The target is an ester cyclase from Lentzea.

Target sequence: MTESKALRALREAIVLEHMDCQNDFDFDTSLNTFPHPRYEIMASGQVLDGVDEVRAYWQRTRATFPDQRNKVIEVHHADDAVVVEFELSGTHLGSLLGEQPTNKTFKVRMVGFFIFEKDVLVCERVYGDTTTVMQQLGLLNAPDEYAGPY

Starting minibinder sequence: SRRERIRRRRRRHMLRILEAIHEDLQDPDVTDDDIRDLARTQFGGVILTGDEALEIIAEFIEEKIEEGEVDSELAENIVELLGIFAELLAAQ

Folding the sequences together gives this model.
């Protein structure tokens, strides 16, 4: 074993606590798991660094999707990361990029890379399927056949 | 309630961490200082307050008794965990 079982268990507990706090909209407790919060949002290329930027992001997403929820599907461990496959869902009830709310729901698979230095969470890197979300919200037409790039 | 749900969740996490510490203490490739540092971090407050640590150690012991898994290694590991807890209480 290249790392202790205690370290893996602690890292997983930190990540799951963070995600549960997000479901409770308990952003203050969520920040306890993440002393210098940093988000890398791969869908947009945004980097959000520090409490003010990350809290503002959480507030914006909950204004748009007030019932947003994550559901953990699977957890994987790497040498310096906990990788979580989860389902994200919500209802489009607030303004999104100038668009009126559609009142439609979305539900998509996501992947979060929770990067650690020993027992300290230092970055959350999130991969999401914005195309499917926009299609489910009726803001983008679904093609008959997907042609790539993958 | 929400508070009771959070407390149960955190207790489950801590029990898993205690099991993992117990296993690591038996692993010759894992140093005692590394394990003590992680236990101090956990008991020092990321997931669990120090006030709850004794109750959860007792619950861990009860689970091991029920599973028939009490031996001298568990006893030694429990003594070490109680020592760490005593250090945390003294620091308050």
């Amino acid at each position: 074993m290249t790392e202790s079982k205690a370290l893996r268990a602690l890292r997983e507990a930190i990540v799951l606590e963070h995600m549960d706090c997000q479901n409770d909209f308990d952003f203050d407790t969520s920040l306890n798991t993440f002393p210098h919060p940093r988000y890398e949002i791969m869908a947009s290329g945004q980097v959000l660094d520090g409490v003010d930027e990350v809290r503002a992001y959480w507030q914006r997403t909950r204004a748009t999707f007030p019932d947003q929820r994550n559901k953990v599907i699977e957890v994987h461990h790497a040498d310096d990361a906990v990788v979580v496959e989860f389902e994200l869902s919500g209802t489009h009830l607030g303004s999104l990029l100038g668009e009126q709310p559609t009142n439609k729901t979305f539900k998509v698979r996501m992947v979060g890379f929770f990067i650690f230095e020993k027992d300290v969470l230092v970055c959350e890197r999130v991969y999401g399927d914005t195309t499917t979300v926009m299609q489910q919200l009726g803001l983008l037409n679904a093609p008959d056949e997907y042609a790539g790039p993958y | 309630s929400r508070r009771e749900r959070i407390r149960r969740r955190r207790r489950r996490h801590m029990l898993r961490i205690l099991e993992a510490i117990h296993e690591d203490l038996q692993d010759p490739d894992v140093t005692d200082d590394d394990i003590r540092d992680l236990a101090r971090t956990q008991f020092g407050g990321v997931i669990l307050t120090g006030d709850e640590a004794l109750e959860i150690i007792a619950e861990f012991i009860e689970e091991k008794i029920e599973e028939g898994e009490v031996d001298s290694e568990l006893a030694e590991n429990i003594v070490e965990l109680l020592g760490i807890f005593a250090e945390l209480l003294a620091a308050q």

All structures and binding effects described here are computed predictions, not experimental measurements.

The first trial sets R10H+Q42V against the starting design, and predicted binding is much stronger. On the binder's first helix, H10 replaces arginine's salt bridge to target E17 with a hydrogen bond. On its second helix, V42 lies against target L10 as glutamine did, and a nonpolar side chain plausibly suits that leucine better. Binder E23 also gains a salt bridge to target K5. Neither change can be credited alone, and both enter the template, the best design so far, on which the next trial is built.

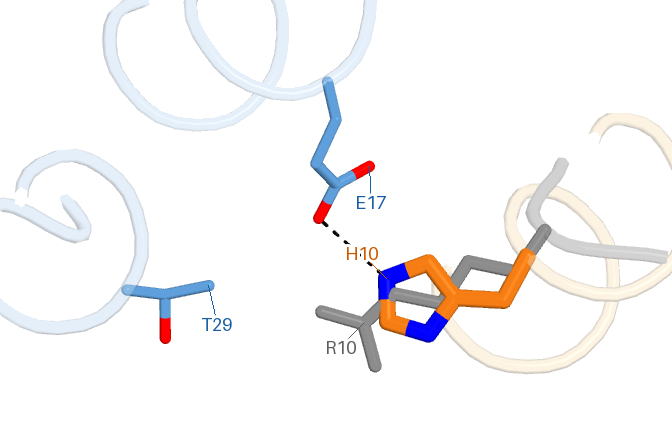
R10H is shown with target E17 and T29, with the old side chain gray, the new one orange and target residues blue. These views use one predicted model apiece and draw its polar contacts as dashes; only those that persist from model to model count as bonds in the text.

The H10K+L48E variant is predicted to engage the target about as strongly as the template does. Binder K10 still touches target E17 but lacks histidine's hydrogen bond, and forms no salt bridge despite its charge. Binder position 48, on the second helix, has no stable target contact as leucine or glutamate. The template is kept.

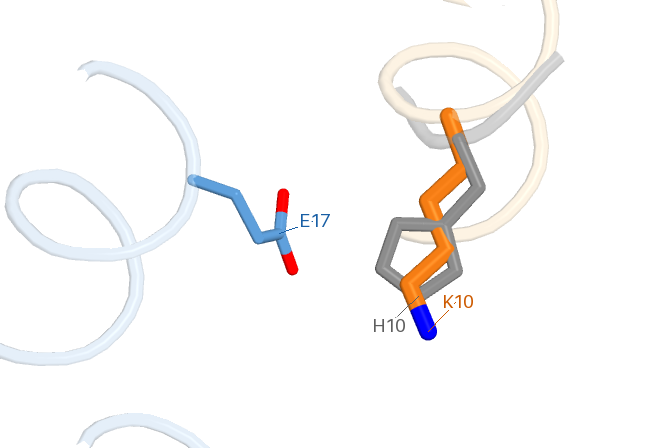
H10K is shown beside target E17.

Consider R9Y+H13S+R16E, which is expected to weaken binding greatly. Binder R9 forms salt bridges with target E17, D20 and D24, whereas Y9 only leans against target L16. Binder H13 covers target A13 and L16, but the smaller serine hardly reaches A13, and R16E removes a salt bridge to target E12. Poorer charge pairing and thinner packing may both contribute, and the changes are dropped.

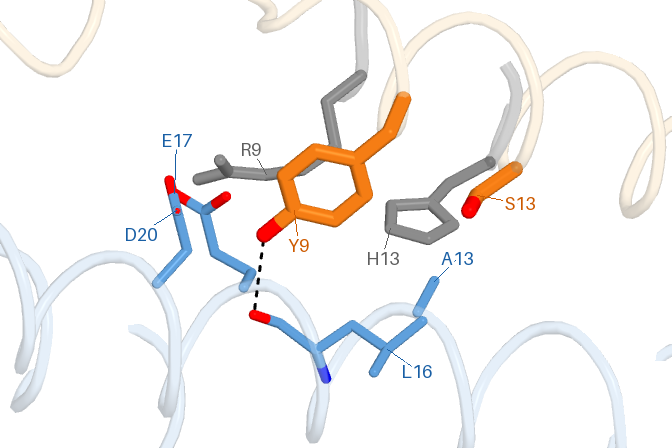
R9Y+H13S is shown with target A13, L16, E17 and D20, with the old binder overlaid on the new pose.

The modeled complex suggests that E23Q+D24A+L38M loosens binding relative to the template. Binder D24 hydrogen-bonds to target S4 and the backbone of K5 and A6, an arrangement typical of an aspartate capping the start of a helix. Alanine cannot make these bonds. Binder Q23 loses the salt bridge to target K5, and M38 meets target L10 in place of A6, L7 and D119 as the binder shifts. The lost cap is one plausible cause among several, and the template stands.

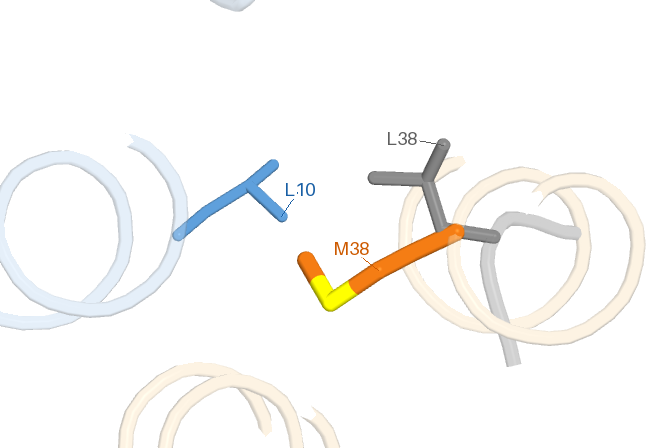
L38M is shown with target L10, with the old binder overlaid on the new pose.

For I17S+D24L+I47T versus the template, predicted binding is much weaker. The variant cannot be placed reliably, so only the old contacts offer clues. Binder I17 rests on target A9 and L10, a nonpolar surface that serine should cover poorly, and leucine cannot supply the capping bonds of binder D24. Binder I47 only grazes target I14. None of the changes is kept.

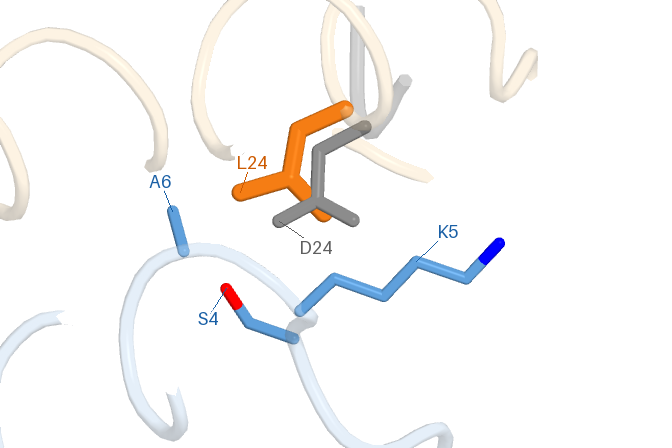
D24L is shown with target S4, K5 and A6, with the variant overlaid on the earlier design's pose.

The R9E+I17L variant is computed to engage the target far less strongly than the template does. Binder E9 brings negative charge to a position facing target E17, D20 and D24, and holds no lasting contact. Binder L17 retains target A9 and L10 and adds A6, so repulsion at position 9 seems the likelier cause. The binder shifts, its R5 and H10 release target D24 and E17 respectively, and the variant is set aside.

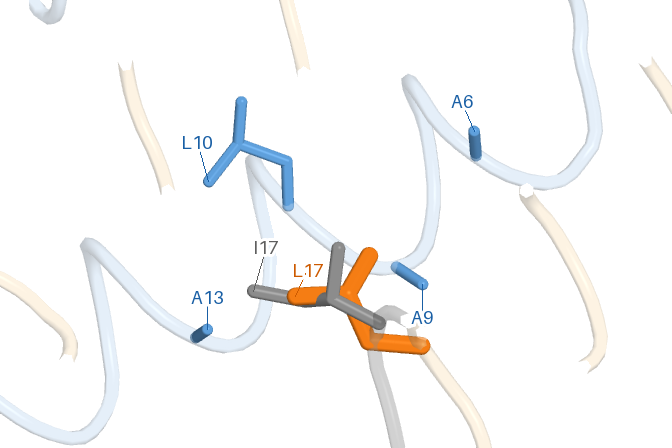
I17L is shown among target A6, A9, L10 and A13.

Next comes D24V+D27Q, which sharply worsens predicted binding. No dependable bound arrangement emerges. Binder D27 sits in a loop without a regular target partner, which points to the loss of binder D24 as the more probable cause: valine's side chain cannot accept hydrogen bonds from target S4 or the adjoining backbone. The template is unchanged.

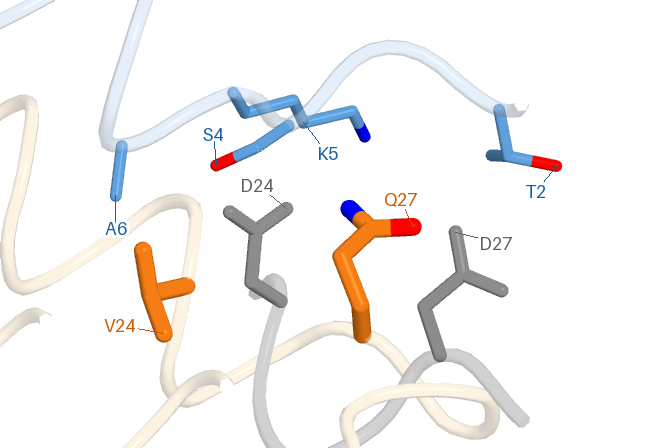
D24V+D27Q is shown with target T2, S4, K5 and A6, with the variant overlaid on the earlier design's pose.

Modeling suggests that R9S+L48A leaves binding about where the template has it. Binder S9 gives up arginine's salt bridges but hydrogen-bonds to target D20, while binder R2 picks up a salt bridge to target D24. These contacts may compensate, and arginine at position 9 appears replaceable in this setting. Binder A48, like the leucine before it, makes no sustained contact. Neither change is adopted.

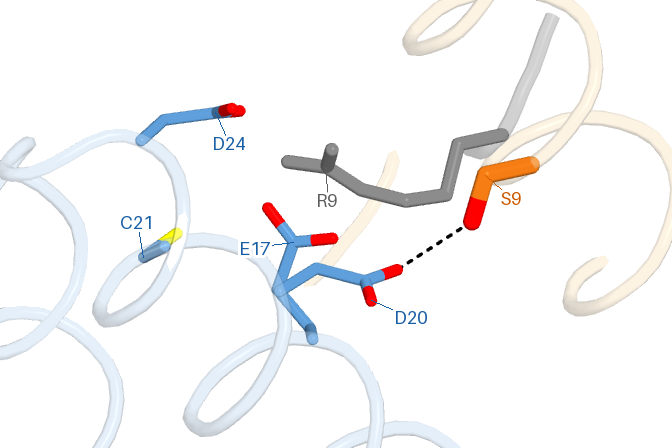
R9S is shown with target E17, D20, C21 and D24.

Against the template, R16D+D24Y gives much weaker predicted binding. The binder's placement becomes uncertain. R16D puts an acid where arginine paired with target E12, and D24Y puts a bulky ring where aspartate capped the target helix at S4, K5 and A6. Either could be damaging, and both are discarded.

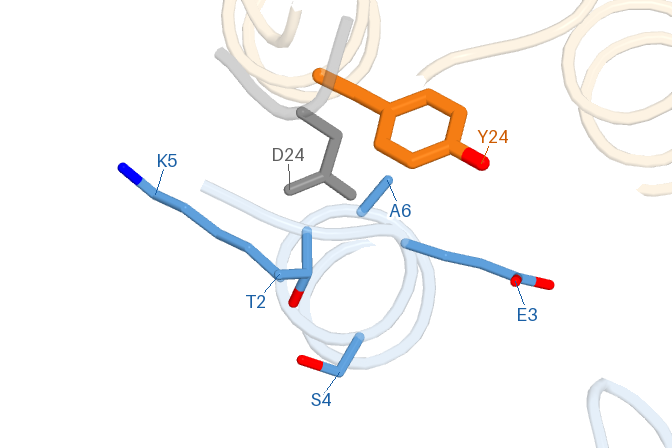
D24Y is shown with target T2, E3, S4, K5 and A6.

The R9L+L48Y variant is predicted to hold the target less strongly than the template does. Neither new side chain finds a stable partner. The binder moves, and although its R12 gains a salt bridge to target D20, its R5 loses target D24 and its H10 loses target E17. Unlike serine, leucine offers no hydrogen bond to this acidic patch, which may explain the difference, though Y48 could also contribute. The template is retained.

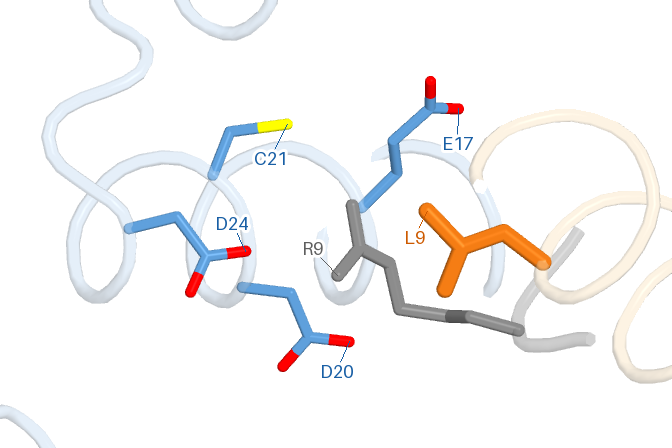
R9L is shown with target E17, D20, C21 and D24.

Consider R9N+I21K+I47Y, which is expected to impair binding severely. The complex is too uncertain for new contacts to be read. Asparagine removes the charge that binder R9 presents to the acidic patch, while lysine and tyrosine add charge or bulk where binder I21 and I47 skim target A6 and I14, respectively. The cause is unresolved, and nothing is carried forward.

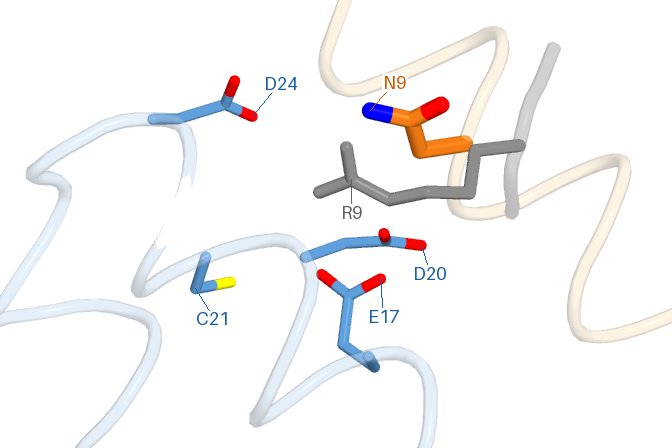
R9N is shown with target E17, D20, C21 and D24, with the variant overlaid on the earlier design's pose.

The modeled complex suggests that H13Y+V42L does not appreciably alter binding. Binder Y13 keeps histidine's contacts with target A13 and L16, extends to E17 and hydrogen-bonds to D20. Binder L42, though larger than valine, has only marginal contact with target L10. The effects may cancel or may each be small, and the template keeps H13 and V42.

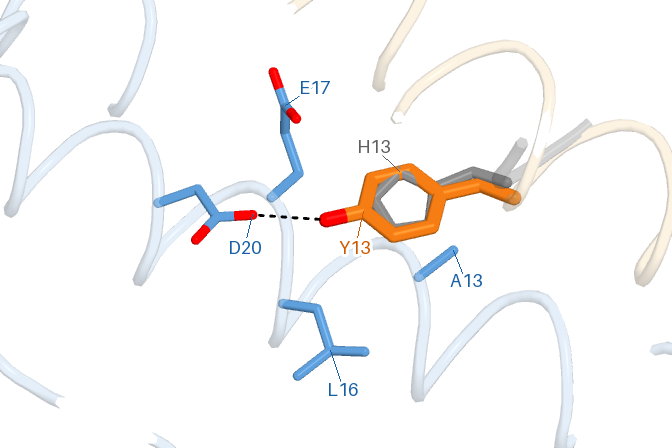
H13Y is shown with target A13, L16, E17 and D20.

For R16Q+I21A+T41I versus the template, predicted binding is stronger. Binder T41 touches target L10 and hydrogen-bonds to target D119, whereas I41 trades that bond for wider nonpolar contact with target A6, L7 and L10. Binder Q16 loses the salt bridge to target E12, and A21 only brushes target A6, as isoleucine did. The binder settles differently: its L48 reaches target A13 and I14, its D34 meets target M1, and its L38 leaves target A6 and L7. Better hydrophobic packing by the second helix is a reasonable explanation, although no change is isolated. All three enter the template.

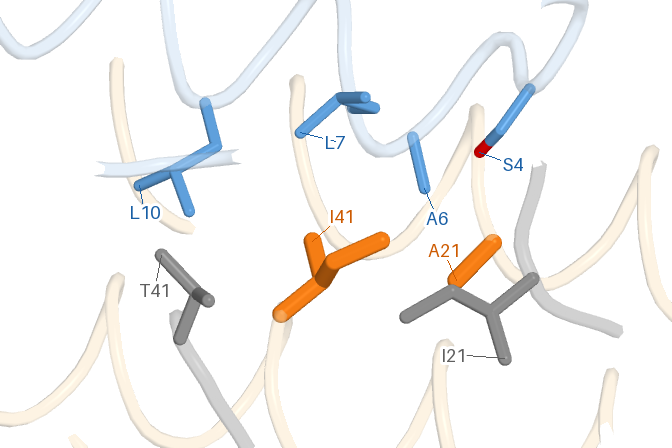
T41I+I21A is shown with target S4, A6, L7 and L10, with the old binder overlaid on the new pose.

The A20Y+G44W variant is computed to engage the target far less strongly than the new template does. Binder Y20 keeps alanine's contacts with target K5 and A6 and adds A9. Binder W44 lies against target L10, which glycine scarcely reached, and hydrogen-bonds to target D119. These added contacts do not explain the decline, though large rings may be hard to accommodate between closely spaced helices. The changes are dropped.

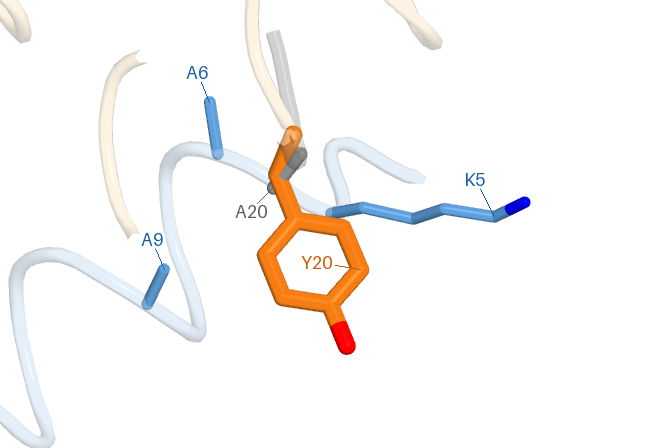
A20Y is shown with target K5, A6 and A9.

Take H13L+A20G, which leaves predicted binding about the same. Binder L13 retains target A13 but not L16, G20 keeps only faint contact with target K5 and A6, and binder E23 loses its salt bridge to target K5. These contacts seem dispensable in this setting, but the variant offers no advantage and the template stays.

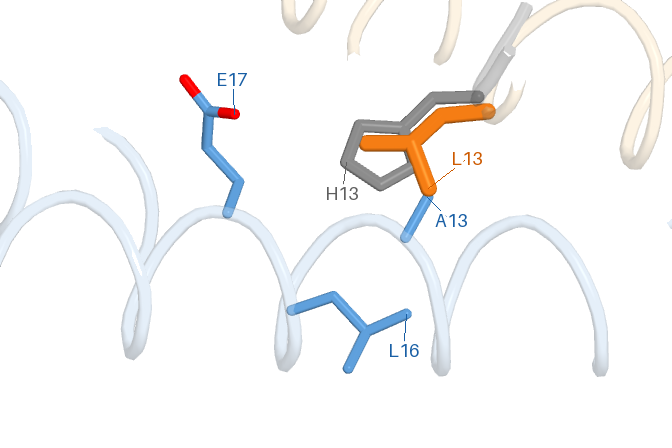
H13L is shown with target A13, L16 and E17.

Modeling suggests that H10L+L38E greatly loosens binding relative to the template. Binder L10 touches target A13 and E17 but cannot make histidine's hydrogen bond to the latter. Binder position 38 moves from target M1 to A6 and hydrogen-bonds to target S4, while binder L48 loses target A13. The missing bond to E17 and a charge placed beside a nonpolar surface could both be costly. Neither change is kept.

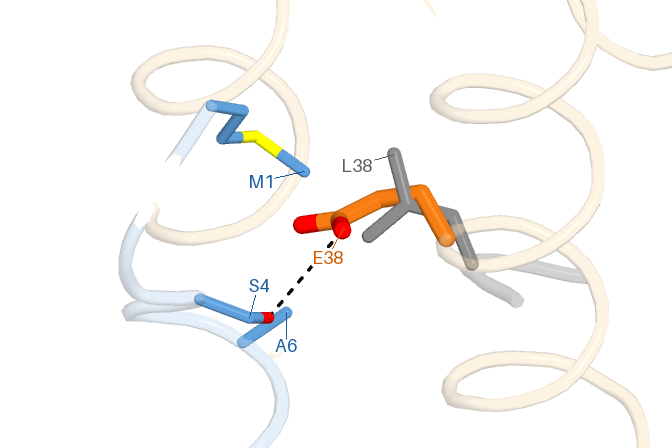
L38E is shown with target M1, S4 and A6.

Against the template, I17E+D37N gives much weaker predicted binding. The variant has no well-defined position on the target. Binder D37 is only at the fringe of target M1, whereas binder I17 sits directly on target A9 and L10. Burying a carboxylate against those nonpolar residues is therefore the likelier problem, and the template is retained.

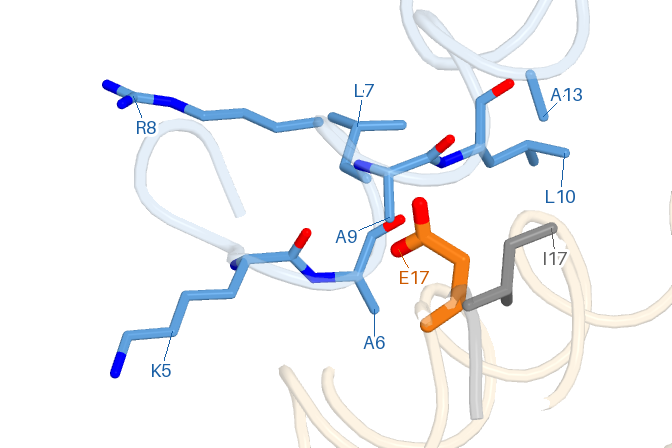
I17E is shown with target K5 through L10 and A13, with the variant overlaid on the earlier design's pose.

The D24T+G44S+L48P variant is predicted to engage the target far less strongly than the template does. Binder T24, although polar, does not maintain the cap at target S4, K5 and A6. Binder P48 loses leucine's contacts with target A13, I14 and E17 and may also distort the second helix. Binder S44 gains closer contact with target L10 and a hydrogen bond to target D119, apparently too little to offset the losses. The variant is discarded.

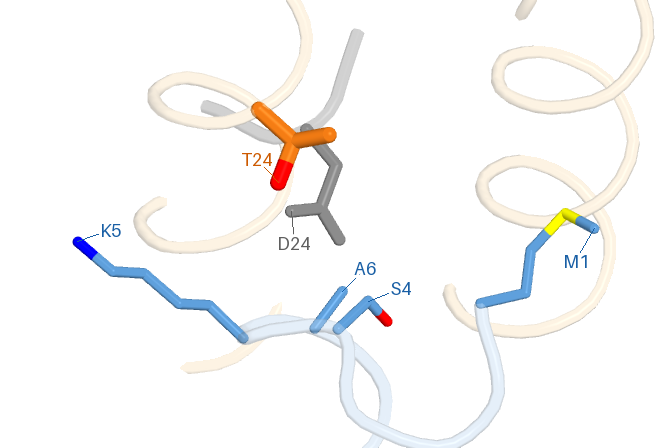
D24T is shown with target M1, S4, K5 and A6.

The best design overall is the template from the thirteenth trial, which carries R10H+R16Q+I21A+T41I+Q42V. It is predicted to bind much more strongly than the starting design, and its interface is modeled with confidence.

Final minibinder sequence: SRRERIRRRHRRHMLQILEAAHEDLQDPDVTDDDIRDLARIVFGGVILTGDEALEIIAEFIEEKIEEGEVDSELAENIVELLGIFAELLAAQ

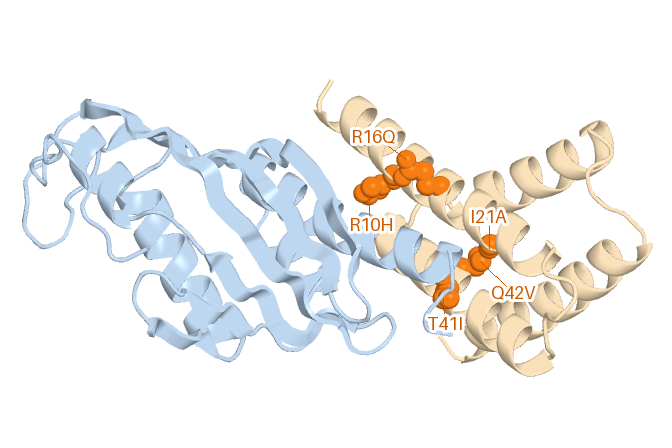
The whole final complex is shown with the target pale blue, the binder pale orange and the side chains that differ from the start as orange spheres.

The predictions favor a binder that follows the target's N-terminal helix, capping its start, covering its nonpolar middle and offering polar partners to its acidic end. The cap calls for aspartate at binder position 24, bonded to target S4 and the backbone of K5 and A6. Every variant with alanine, leucine, valine, tyrosine or threonine there fares worse, although each carries other changes too.

In the middle, the predictions favor aliphatic side chains: binder I17 against target A9 and L10, binder I41 against target A6, L7 and L10, and, in the final arrangement, binder L48 against target A13 and I14. Binder position 13 accommodates histidine, tyrosine or leucine over target A13, and positions 20 and 44 appear best left small.

At the acidic end, formed by target E17, D20 and D24, the favored design presents R5, R9 and H10 as charged or hydrogen-bonding partners. Serine can stand in at binder position 9, but the variants with tyrosine, glutamate, leucine or asparagine there all lose predicted binding. The salt bridges to target K5 and E12 appear optional. The predictions argue against acids at binder positions 9, 17 and 38, serine at 17, large rings at 20 and 44 together, and proline at 48, with the caution that each of these lessons comes from changes made in combination.